Client: What is the target, and where does the binder sit?

Consultant: It is a BrnT family toxin from Alphaproteobacteria, possibly a single domain. The binder, a nanobody, sits against several strands and the neighbouring helices and loops. Structures and outcomes here are all computed, with each effect on binding judged from a predicted interface rather than measured.

Client: Here is the target sequence: MDIEFDPAKDVANVAKHGLSLADAAEFDLSTAVVLVDDRFDYRETRYRAFGLVGGEARCLVFAVRGATIRAISYRRAHRKEIRRHGL

And the starting nanobody: QVQLVESGGGLVQAGGSLRLSCAASGFTFGNKIFHWYRQAPGKEREWVAAIIDGGSVTHYADSVKGRFTISRDNAKNTVYLQMNSLKPEDTAVYYCNVIVFLRGINASEYWGQGTQVTVSA

Computed backbone of the complex, before any changes:
Amino acid sequence: MDIEFDPAKDVANVAKHGLSLADAAEFDLSTAVVLVDDRFDYRETRYRAFGLVGGEARCLVFAVRGATIRAISYRRAHRKEIRRHGL
Amino acid sequence: QVQLVESGGGLVQAGGSLRLSCAASGFTFGNKIFHWYRQAPGKEREWVAAIIDGGSVTHYADSVKGRFTISRDNAKNTVYLQMNSLKPEDTAVYYCNVIVFLRGINASEYWGQGTQVTVSA
């Protein structure tokens, strides 16, 4: 499965969070806690995944389009999210 | 291979109720999220509800909140949509959908064939 993302959103994500959206390739969705994100596009459902990468808790917001995952935001998880999801 | 088969659609008067079923088969282990979508004639397909594997976390579109309930029977591998207080604007083909999250940055999406719900005034 390929990752895609908007290059402008990637620049913004690096500036805000210090992580590239391309780095989402390191995430393992099979072991993540995956939730439906709070807001929906009728044509595109968004998901929020929490998981560990190198021992550090991360949060990925993404959409699924056929065989492609579209990364929307990627950041470190907040302390209360870590507690909430057992990370 | 994964298959989703919807049933339970039909004709009902406004104010009535229906329960839709989605029988799922062919899954392997992994995280999955089940959805109901609907598509009315001449409109784009819209999301209705979601249930996360295990059945305790549910989400609803504002247009159906308080009237529809998504649920799952793990023993029967079946997802349900209980539709109460039905309105003519709920008329649509209802689709079951599942996203299966796989090892790595990987997911698979599957759709059922749909079941027609018609709500008469």

Numbering runs sequentially along each chain, with no antibody scheme. What does Gly104→Asp, in CDR3, do?

Consultant: It ranks worse than the start. Position 104 keeps its backbone hydrogen bonds to target Asp28 and Leu29, but now holds a negative charge near Asp28. Repulsion is the likely cost.

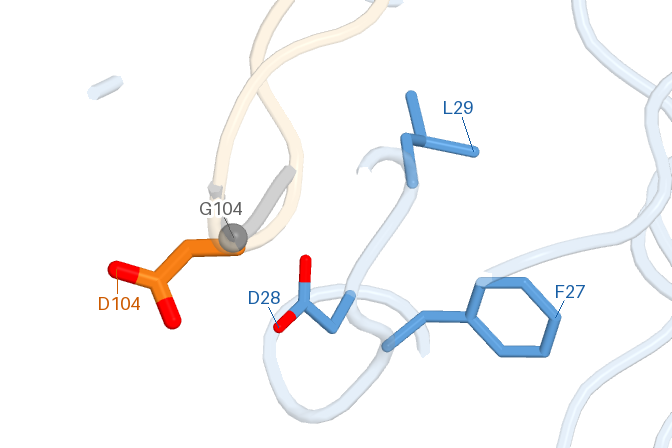
Gly104→Asp beside target Phe27, Asp28 and Leu29, with the old side chain gray, the new one orange and target residues blue. Only one of the repeated predictions is pictured each time, with dashes for its possible hydrogen bonds; the text counts only contacts that most of the models share.

Client: And Asn31→Leu/Ile33→Asp/Phe101→Tyr, across CDR1 and CDR3?

Consultant: Far worse, with no reliable placement of the nanobody. Originally, Asn31 hydrogen-bonds to the backbone of target Leu29, Ser30 and Ala32, which leucine's side chain cannot do. Ile33 rests against target Val34, Val36 and Tyr47, and Phe101 against Leu29, Val34, Tyr47 and Phe62. Polar groups may suit that greasy surface poorly, but the blame cannot be divided.

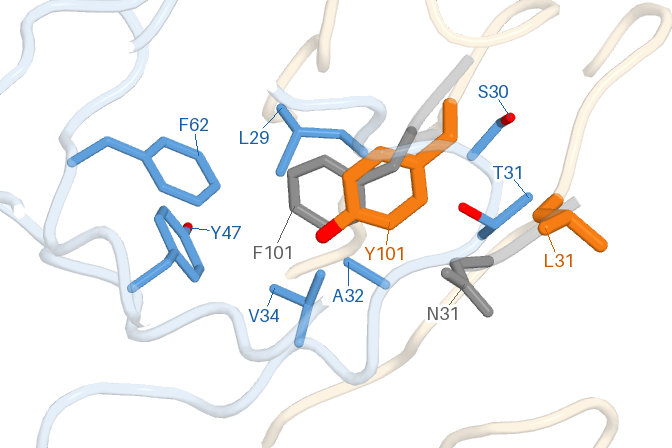
Phe101→Tyr and Asn31→Leu with target Leu29, Ser30, Ala32, Val34, Tyr47 and Phe62.

Client: What about Ile33→Leu alone?

Consultant: That ranks worse. Leucine still meets target Val36 and Tyr47 but loses Val34, and a new contact between binder Trp47 and target Tyr42 does not compensate. The two side chains are equal in size, so where they branch probably matters.

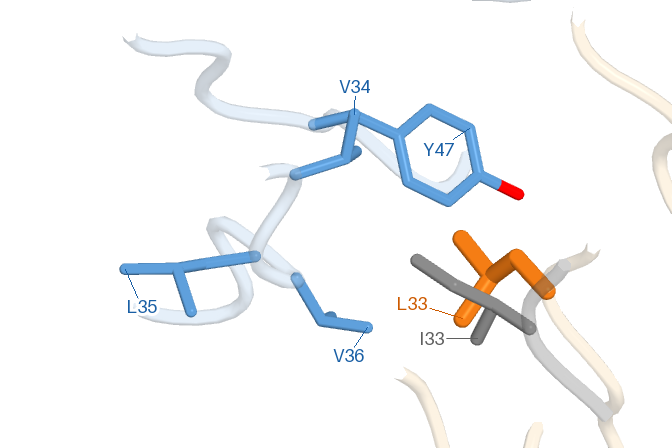
Ile33→Leu with target Val34, Leu35, Val36 and Tyr47.

Client: How does Ile52→Thr/Ile99→Val/Leu102→Lys fare?

Consultant: It ranks better and becomes the running best. In CDR2, Thr52 only grazes target Val34 and Leu35, where isoleucine leaned on Leu35. In CDR3, Val99 keeps target Tyr47 but lets go of Val64, and Lys102 preserves the backbone hydrogen bond to Ser30. Binder Asn31 gains contact with target Ser30, and Ile33 with Leu35. Smaller side chains may let CDR1 settle in, though no single change can take the credit.

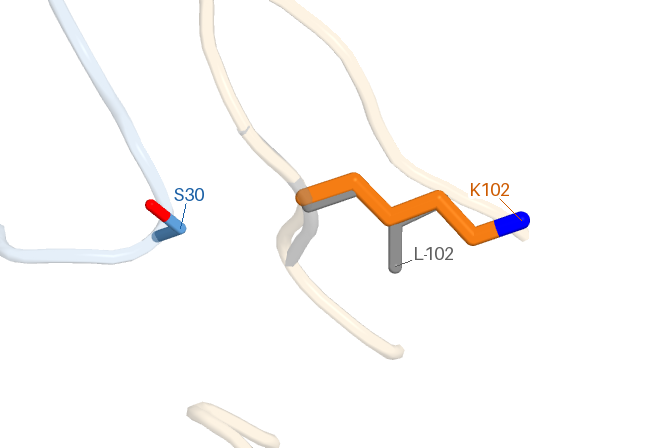
Leu102→Lys beside target Ser30.

Client: From there, what does Ile105→Arg in CDR3 give?

Consultant: A design that ranks far worse. Isoleucine nestles among target Ile3, Leu29 and Ile69, with a backbone hydrogen bond to Phe27. Arginine touches Ala25 and Ile69 and bonds to the Ala25 backbone, but loses Ile3, Leu29 and the Phe27 bond. A long, charged side chain seems ill suited to this hydrophobic pocket.

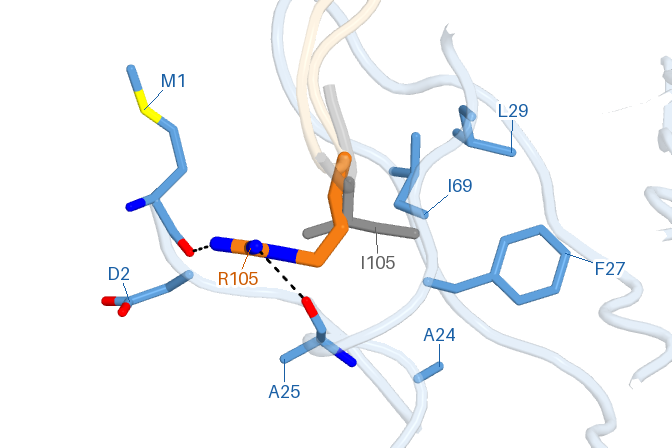
Ile105→Arg with target Ala25, Phe27, Leu29 and Ile69.

Client: And His35→Arg, in CDR1?

Consultant: Worse than the running best. Histidine both lies against target Tyr47 and hydrogen-bonds to it, while arginine keeps only the bond. Despite gains elsewhere, binder Tyr37 loses its bond to target Thr45, and Ile33 its contact with Leu35. The compact ring probably fits better.

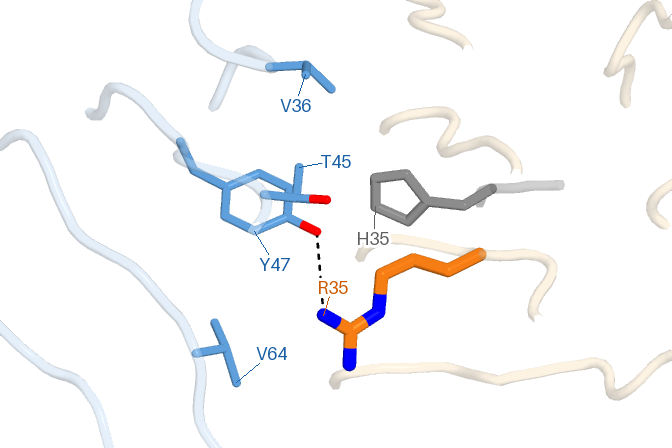
His35→Arg with target Val36, Thr45, Tyr47 and Val64.

Client: What happens with Thr52→Phe?

Consultant: The design ranks far worse. The ring makes fuller contact with target Val34 and Leu35, while binder Ile33 trades target Leu35 for Val36. The contacts alone don't explain so large a drop, though the ring may crowd CDR1.

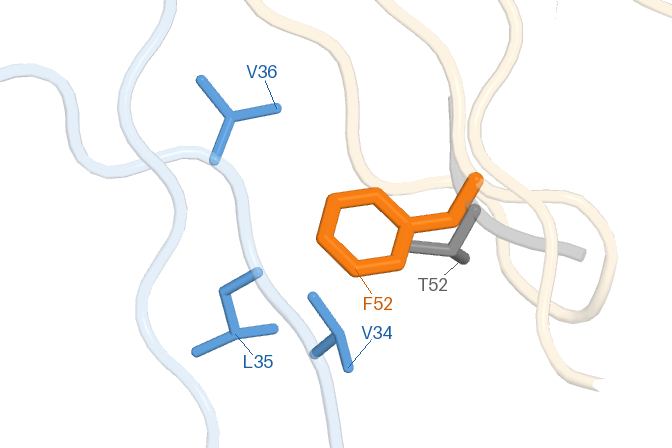
Thr52→Phe with target Val34, Leu35 and Val36.

Client: And Ala107→Val, in CDR3?

Consultant: This ranks better and is carried forward. Alanine touches only target Val64, whereas valine also reaches Ala67 and Thr68 and forms a backbone hydrogen bond with Ala67. Binder Ile105 gives up its Phe27 bond and Leu29 contact for a backbone bond to target Thr68, and Ala50 meets target Val36. A little extra bulk appears to seat CDR3 along this target loop.

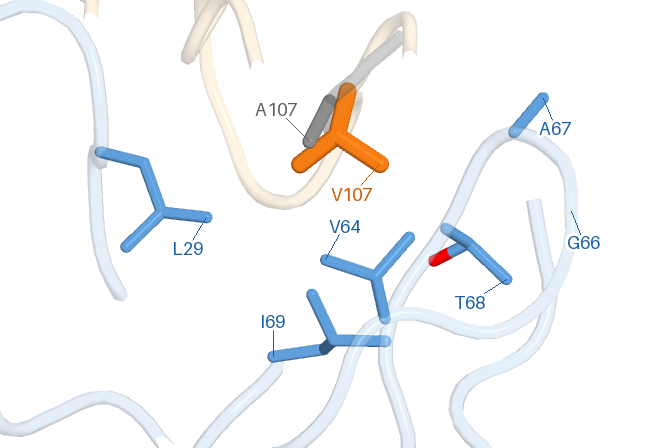
Ala107→Val with target Val64, Ala67, Thr68 and Ile69.

Client: How about Asn31→Arg/Phe101→Tyr/Gly104→Phe?

Consultant: It ranks far worse, and the prediction settles on no clear binding mode. Arginine may be too long to copy Asn31's bonds to the target backbone, tyrosine brings a hydroxyl to a hydrophobic patch, and phenylalanine adds bulk near target Asp28. Both trials with Tyr101 also change Asn31, so their effects remain entangled.

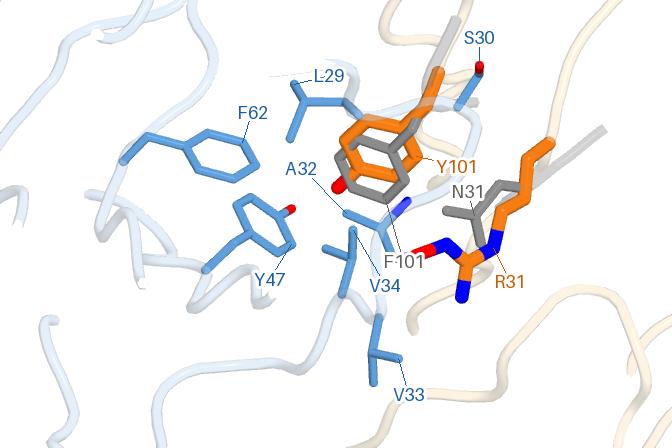
Phe101→Tyr and Asn31→Arg with target Leu29, Ser30, Ala32, Val34, Tyr47 and Phe62.

Client: What does Val57→Phe do in CDR2?

Consultant: It ranks about the same, so valine stays. Either side chain rests against target Leu35, and binder Ile105 picks up target Met1. There seems to be room for a ring, but no reward.

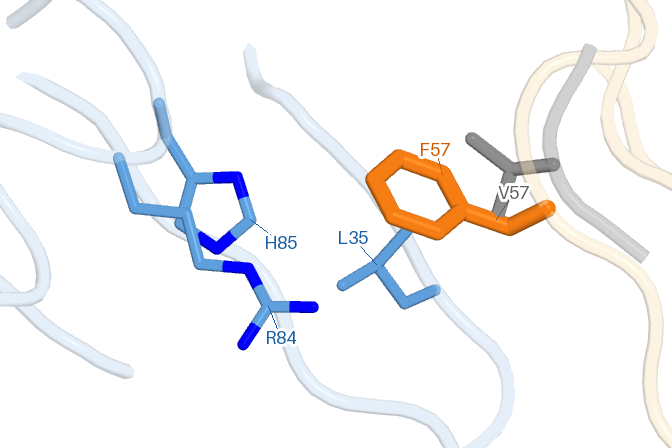
Val57→Phe with target Leu35, Arg84 and His85.

Client: And Asn31→Thr/Ile33→Leu/Gly104→Tyr?

Consultant: That combination ranks far worse. Thr31 bonds to the target backbone at Ser30 instead of Leu29 and Ala32. Leu33 exchanges target Val34 and Leu35 for Val36. Tyr104 keeps its backbone bonds and adds contact with target Glu26 and Asp28, and binder Arg103 forms a salt bridge with Asp28. Those gains apparently cannot offset the CDR1 losses, although only Ile33→Leu has ranked worse on its own.

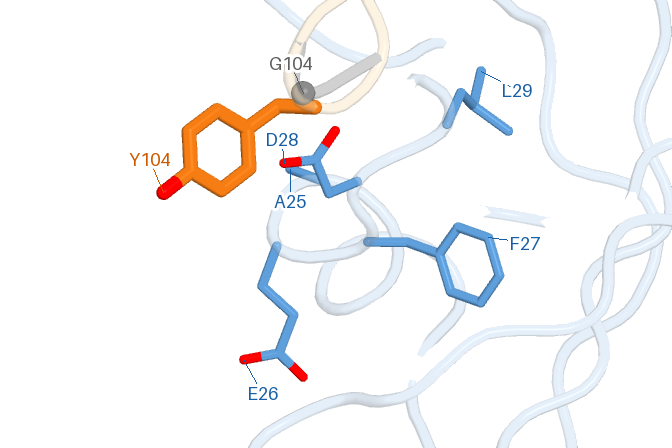
Gly104→Tyr with target Glu26, Phe27, Asp28 and Leu29.

Client: Where does Val107→His land?

Consultant: It ranks worse. Histidine still touches target Val64, Ala67 and Thr68, but a bond to the Gly66 backbone replaces the one with Ala67. Binder Ile105 also loses its bond to target Thr68, so the larger ring probably pushes the two backbones out of alignment.

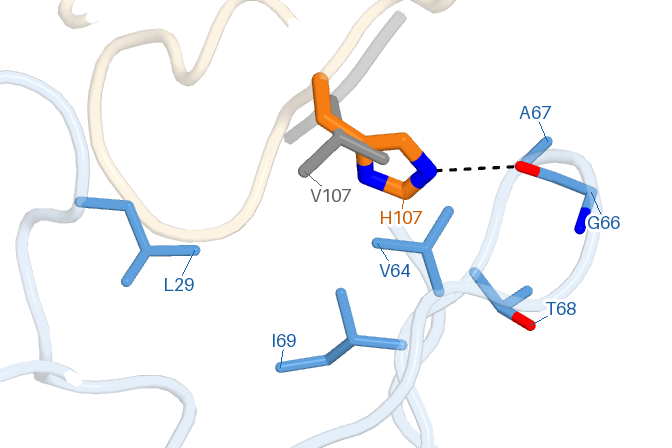
Val107→His with target Val64, Gly66, Ala67 and Thr68.

Client: And Val99→Gln/Gly104→Asp?

Consultant: Far worse, leaving the nanobody's position uncertain. Asp104 presumably faces the same repulsion from target Asp28 as before. Glutamine puts a longer, polar group where valine lightly brushes target Tyr47 and Val64, which may add to the penalty.

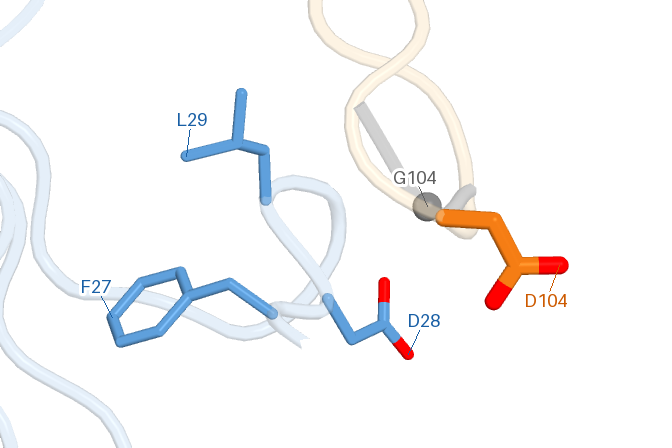
Gly104→Asp beside target Phe27, Asp28 and Leu29.

Client: What comes of Asn31→Asp/Val57→Lys/Ile105→Val?

Consultant: The result ranks far worse. Asp31 and Lys57 make no lasting contact, forfeiting the bonds to the target backbone and the contact with Leu35. Binder Trp47 and Ala50 also leave target Val36. Val105 retains target Ile3, Ala25, Ile69 and the Thr68 bond, so suspicion falls on the new charges. Unlike asparagine, aspartate has no side-chain hydrogen to donate to a backbone carbonyl.

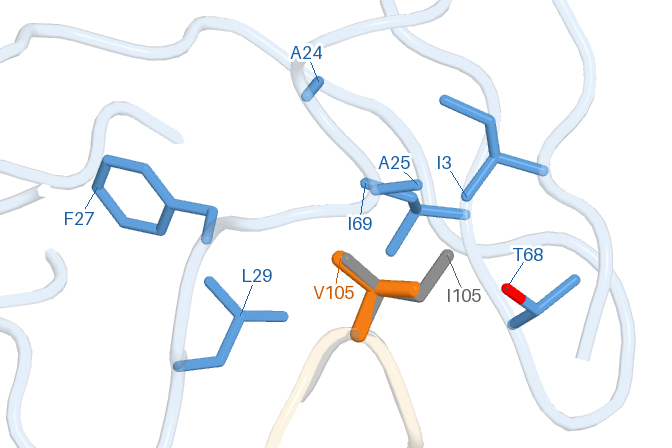
Ile105→Val with target Ile3, Ala25, Thr68 and Ile69.

Client: And Gly104→Ala?

Consultant: The ranking is essentially unchanged, and glycine is kept. The backbone bonds to target Asp28 and Leu29 survive. Since a small neutral side chain is tolerated, aspartate's penalty looks more like a matter of charge than a need for glycine.

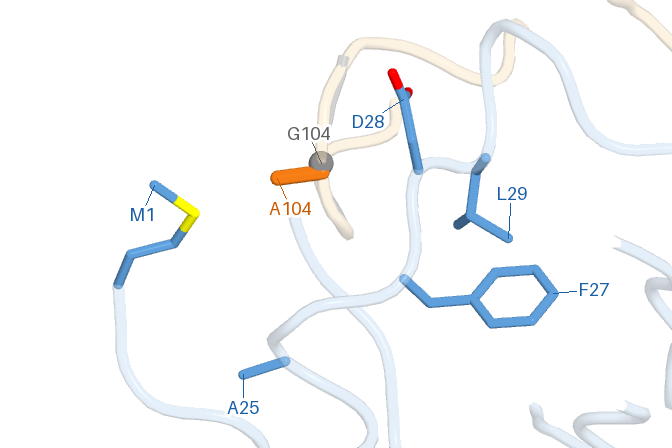
Gly104→Ala with target Phe27, Asp28 and Leu29.

Client: How does His59→Asp/Val107→Trp compare?

Consultant: It ranks far worse. In CDR2, His59 lies against target Val36 and hydrogen-bonds to Asp38, while aspartate loses that bond and only skims Val36 and Arg39. Trp107 meets target Val64, Arg65 and Gly66 and bonds to the Thr68 backbone, but the Ala67 bond disappears, as does binder Ile105's bond to Thr68. An acid near Asp38 and bulk at 107 could both contribute.

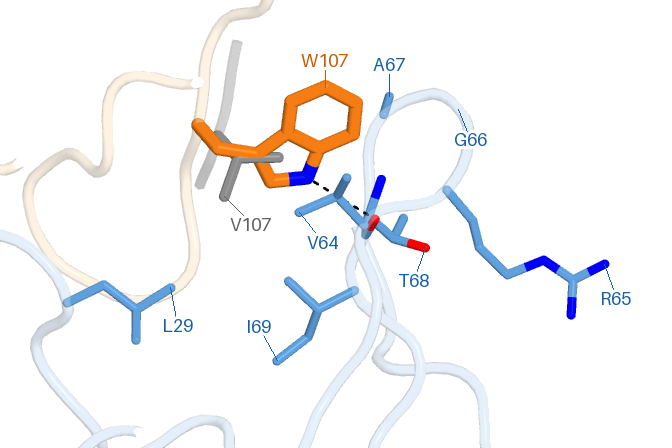
Val107→Trp with target Val64, Arg65, Gly66, Ala67 and Thr68.

Client: And Ala50→Trp/Phe101→Val/Glu109→Val?

Consultant: This one ranks far worse, with no dependable docked arrangement. Tryptophan may not fit where Ala50, in CDR2, meets target Val36. Valine probably cannot span target Leu29, Val34, Tyr47 and Phe62 as Phe101 does. Glu109, in CDR3, has only a glancing contact with target Val64 to lose, but none of these changes is isolated.

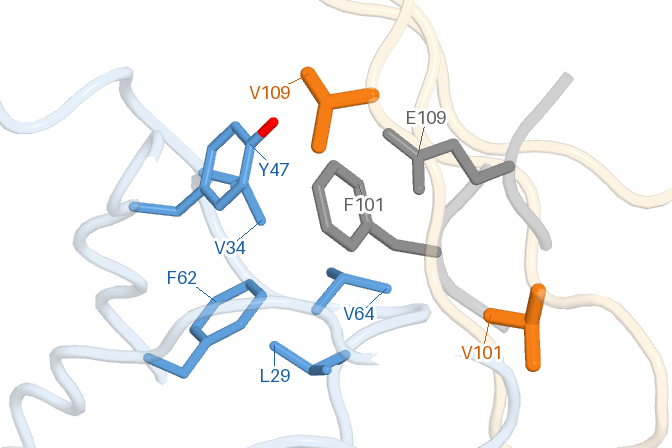
Phe101→Val and Glu109→Val with target Leu29, Val34, Tyr47, Phe62 and Val64.

Client: What about Arg103→Met, in CDR3?

Consultant: It ranks level with the running best, so arginine remains. Both side chains hardly reach target Asp28 and Ser30, suggesting that the positive charge contributes little here.

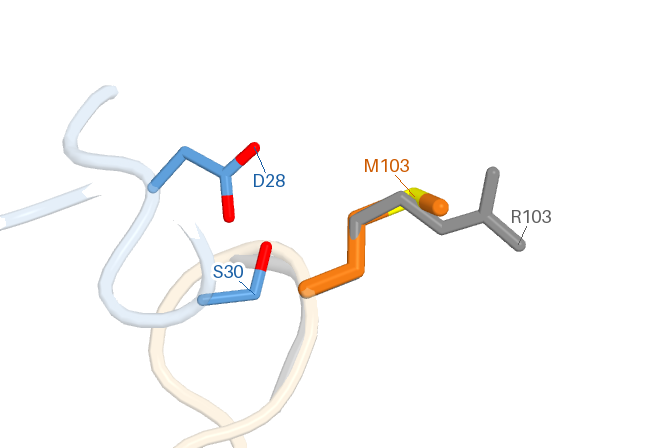
Arg103→Met with target Asp28 and Ser30.

Client: And Gly55→Thr/Asn106→Ser?

Consultant: The pair ranks better and becomes the running best. Position 55, in CDR2, stays clear of the target, and Ser106, in CDR3, touches target Met1 just as asparagine does. Binder Ile33 gains target Val36 while Ala50 loses it. These contacts don't explain the gain, and neither change is tested alone.

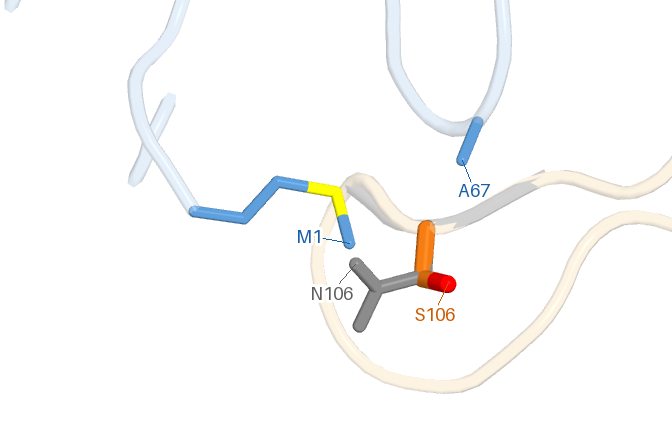
Asn106→Ser with target Met1 and Ala67.

Client: Which design is best overall?

Consultant: That one, carrying Ile52→Thr/Gly55→Thr/Ile99→Val/Leu102→Lys/Asn106→Ser/Ala107→Val. It ranks far better than the start, and its interface is predicted with confidence.

Its sequence is: QVQLVESGGGLVQAGGSLRLSCAASGFTFGNKIFHWYRQAPGKEREWVAAITDGTSVTHYADSVKGRFTISRDNAKNTVYLQMNSLKPEDTAVYYCNVVVFKRGISVSEYWGQGTQVTVSA

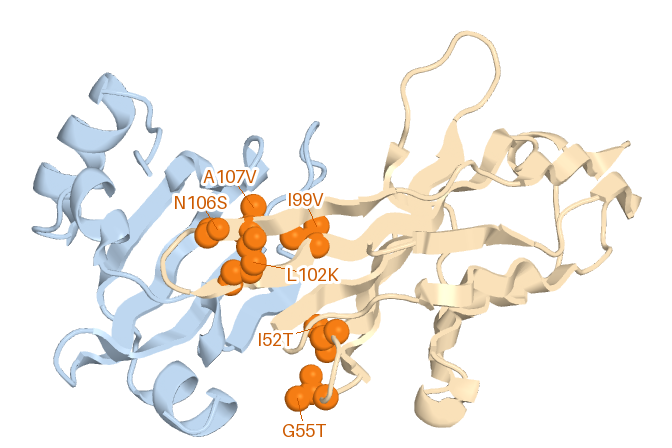
The final complex, with the target pale blue, the binder pale orange and side chains that differ from the start as orange spheres.

Client: So what does this target want from a binder?

Consultant: The predictions favor well-fitted hydrophobic side chains edged by hydrogen bonds. Binder Ile33 and Phe101 cover the surface around target Val34 and Tyr47, with His35 against Tyr47. Ile105 fills the pocket by target Ile3 and Ile69, and a modest, branched Val107 suits the loop at Ala67 and Thr68. Binder Asn31 bonds to the target backbone, Tyr37 to Thr45 and His59 to Asp38, while the CDR3 backbone bonds at 102, 104, 105 and 107. The case for Asn31, His59 and Phe101 rests on contacts and combined changes, and that for Tyr37 on contacts alone.

Phe57, Met103 and Ala104 are tolerated without predicted gain. The predictions argue against leucine at 33, arginine at 35 or 105, an acid at 104, and rings at 52 or 107.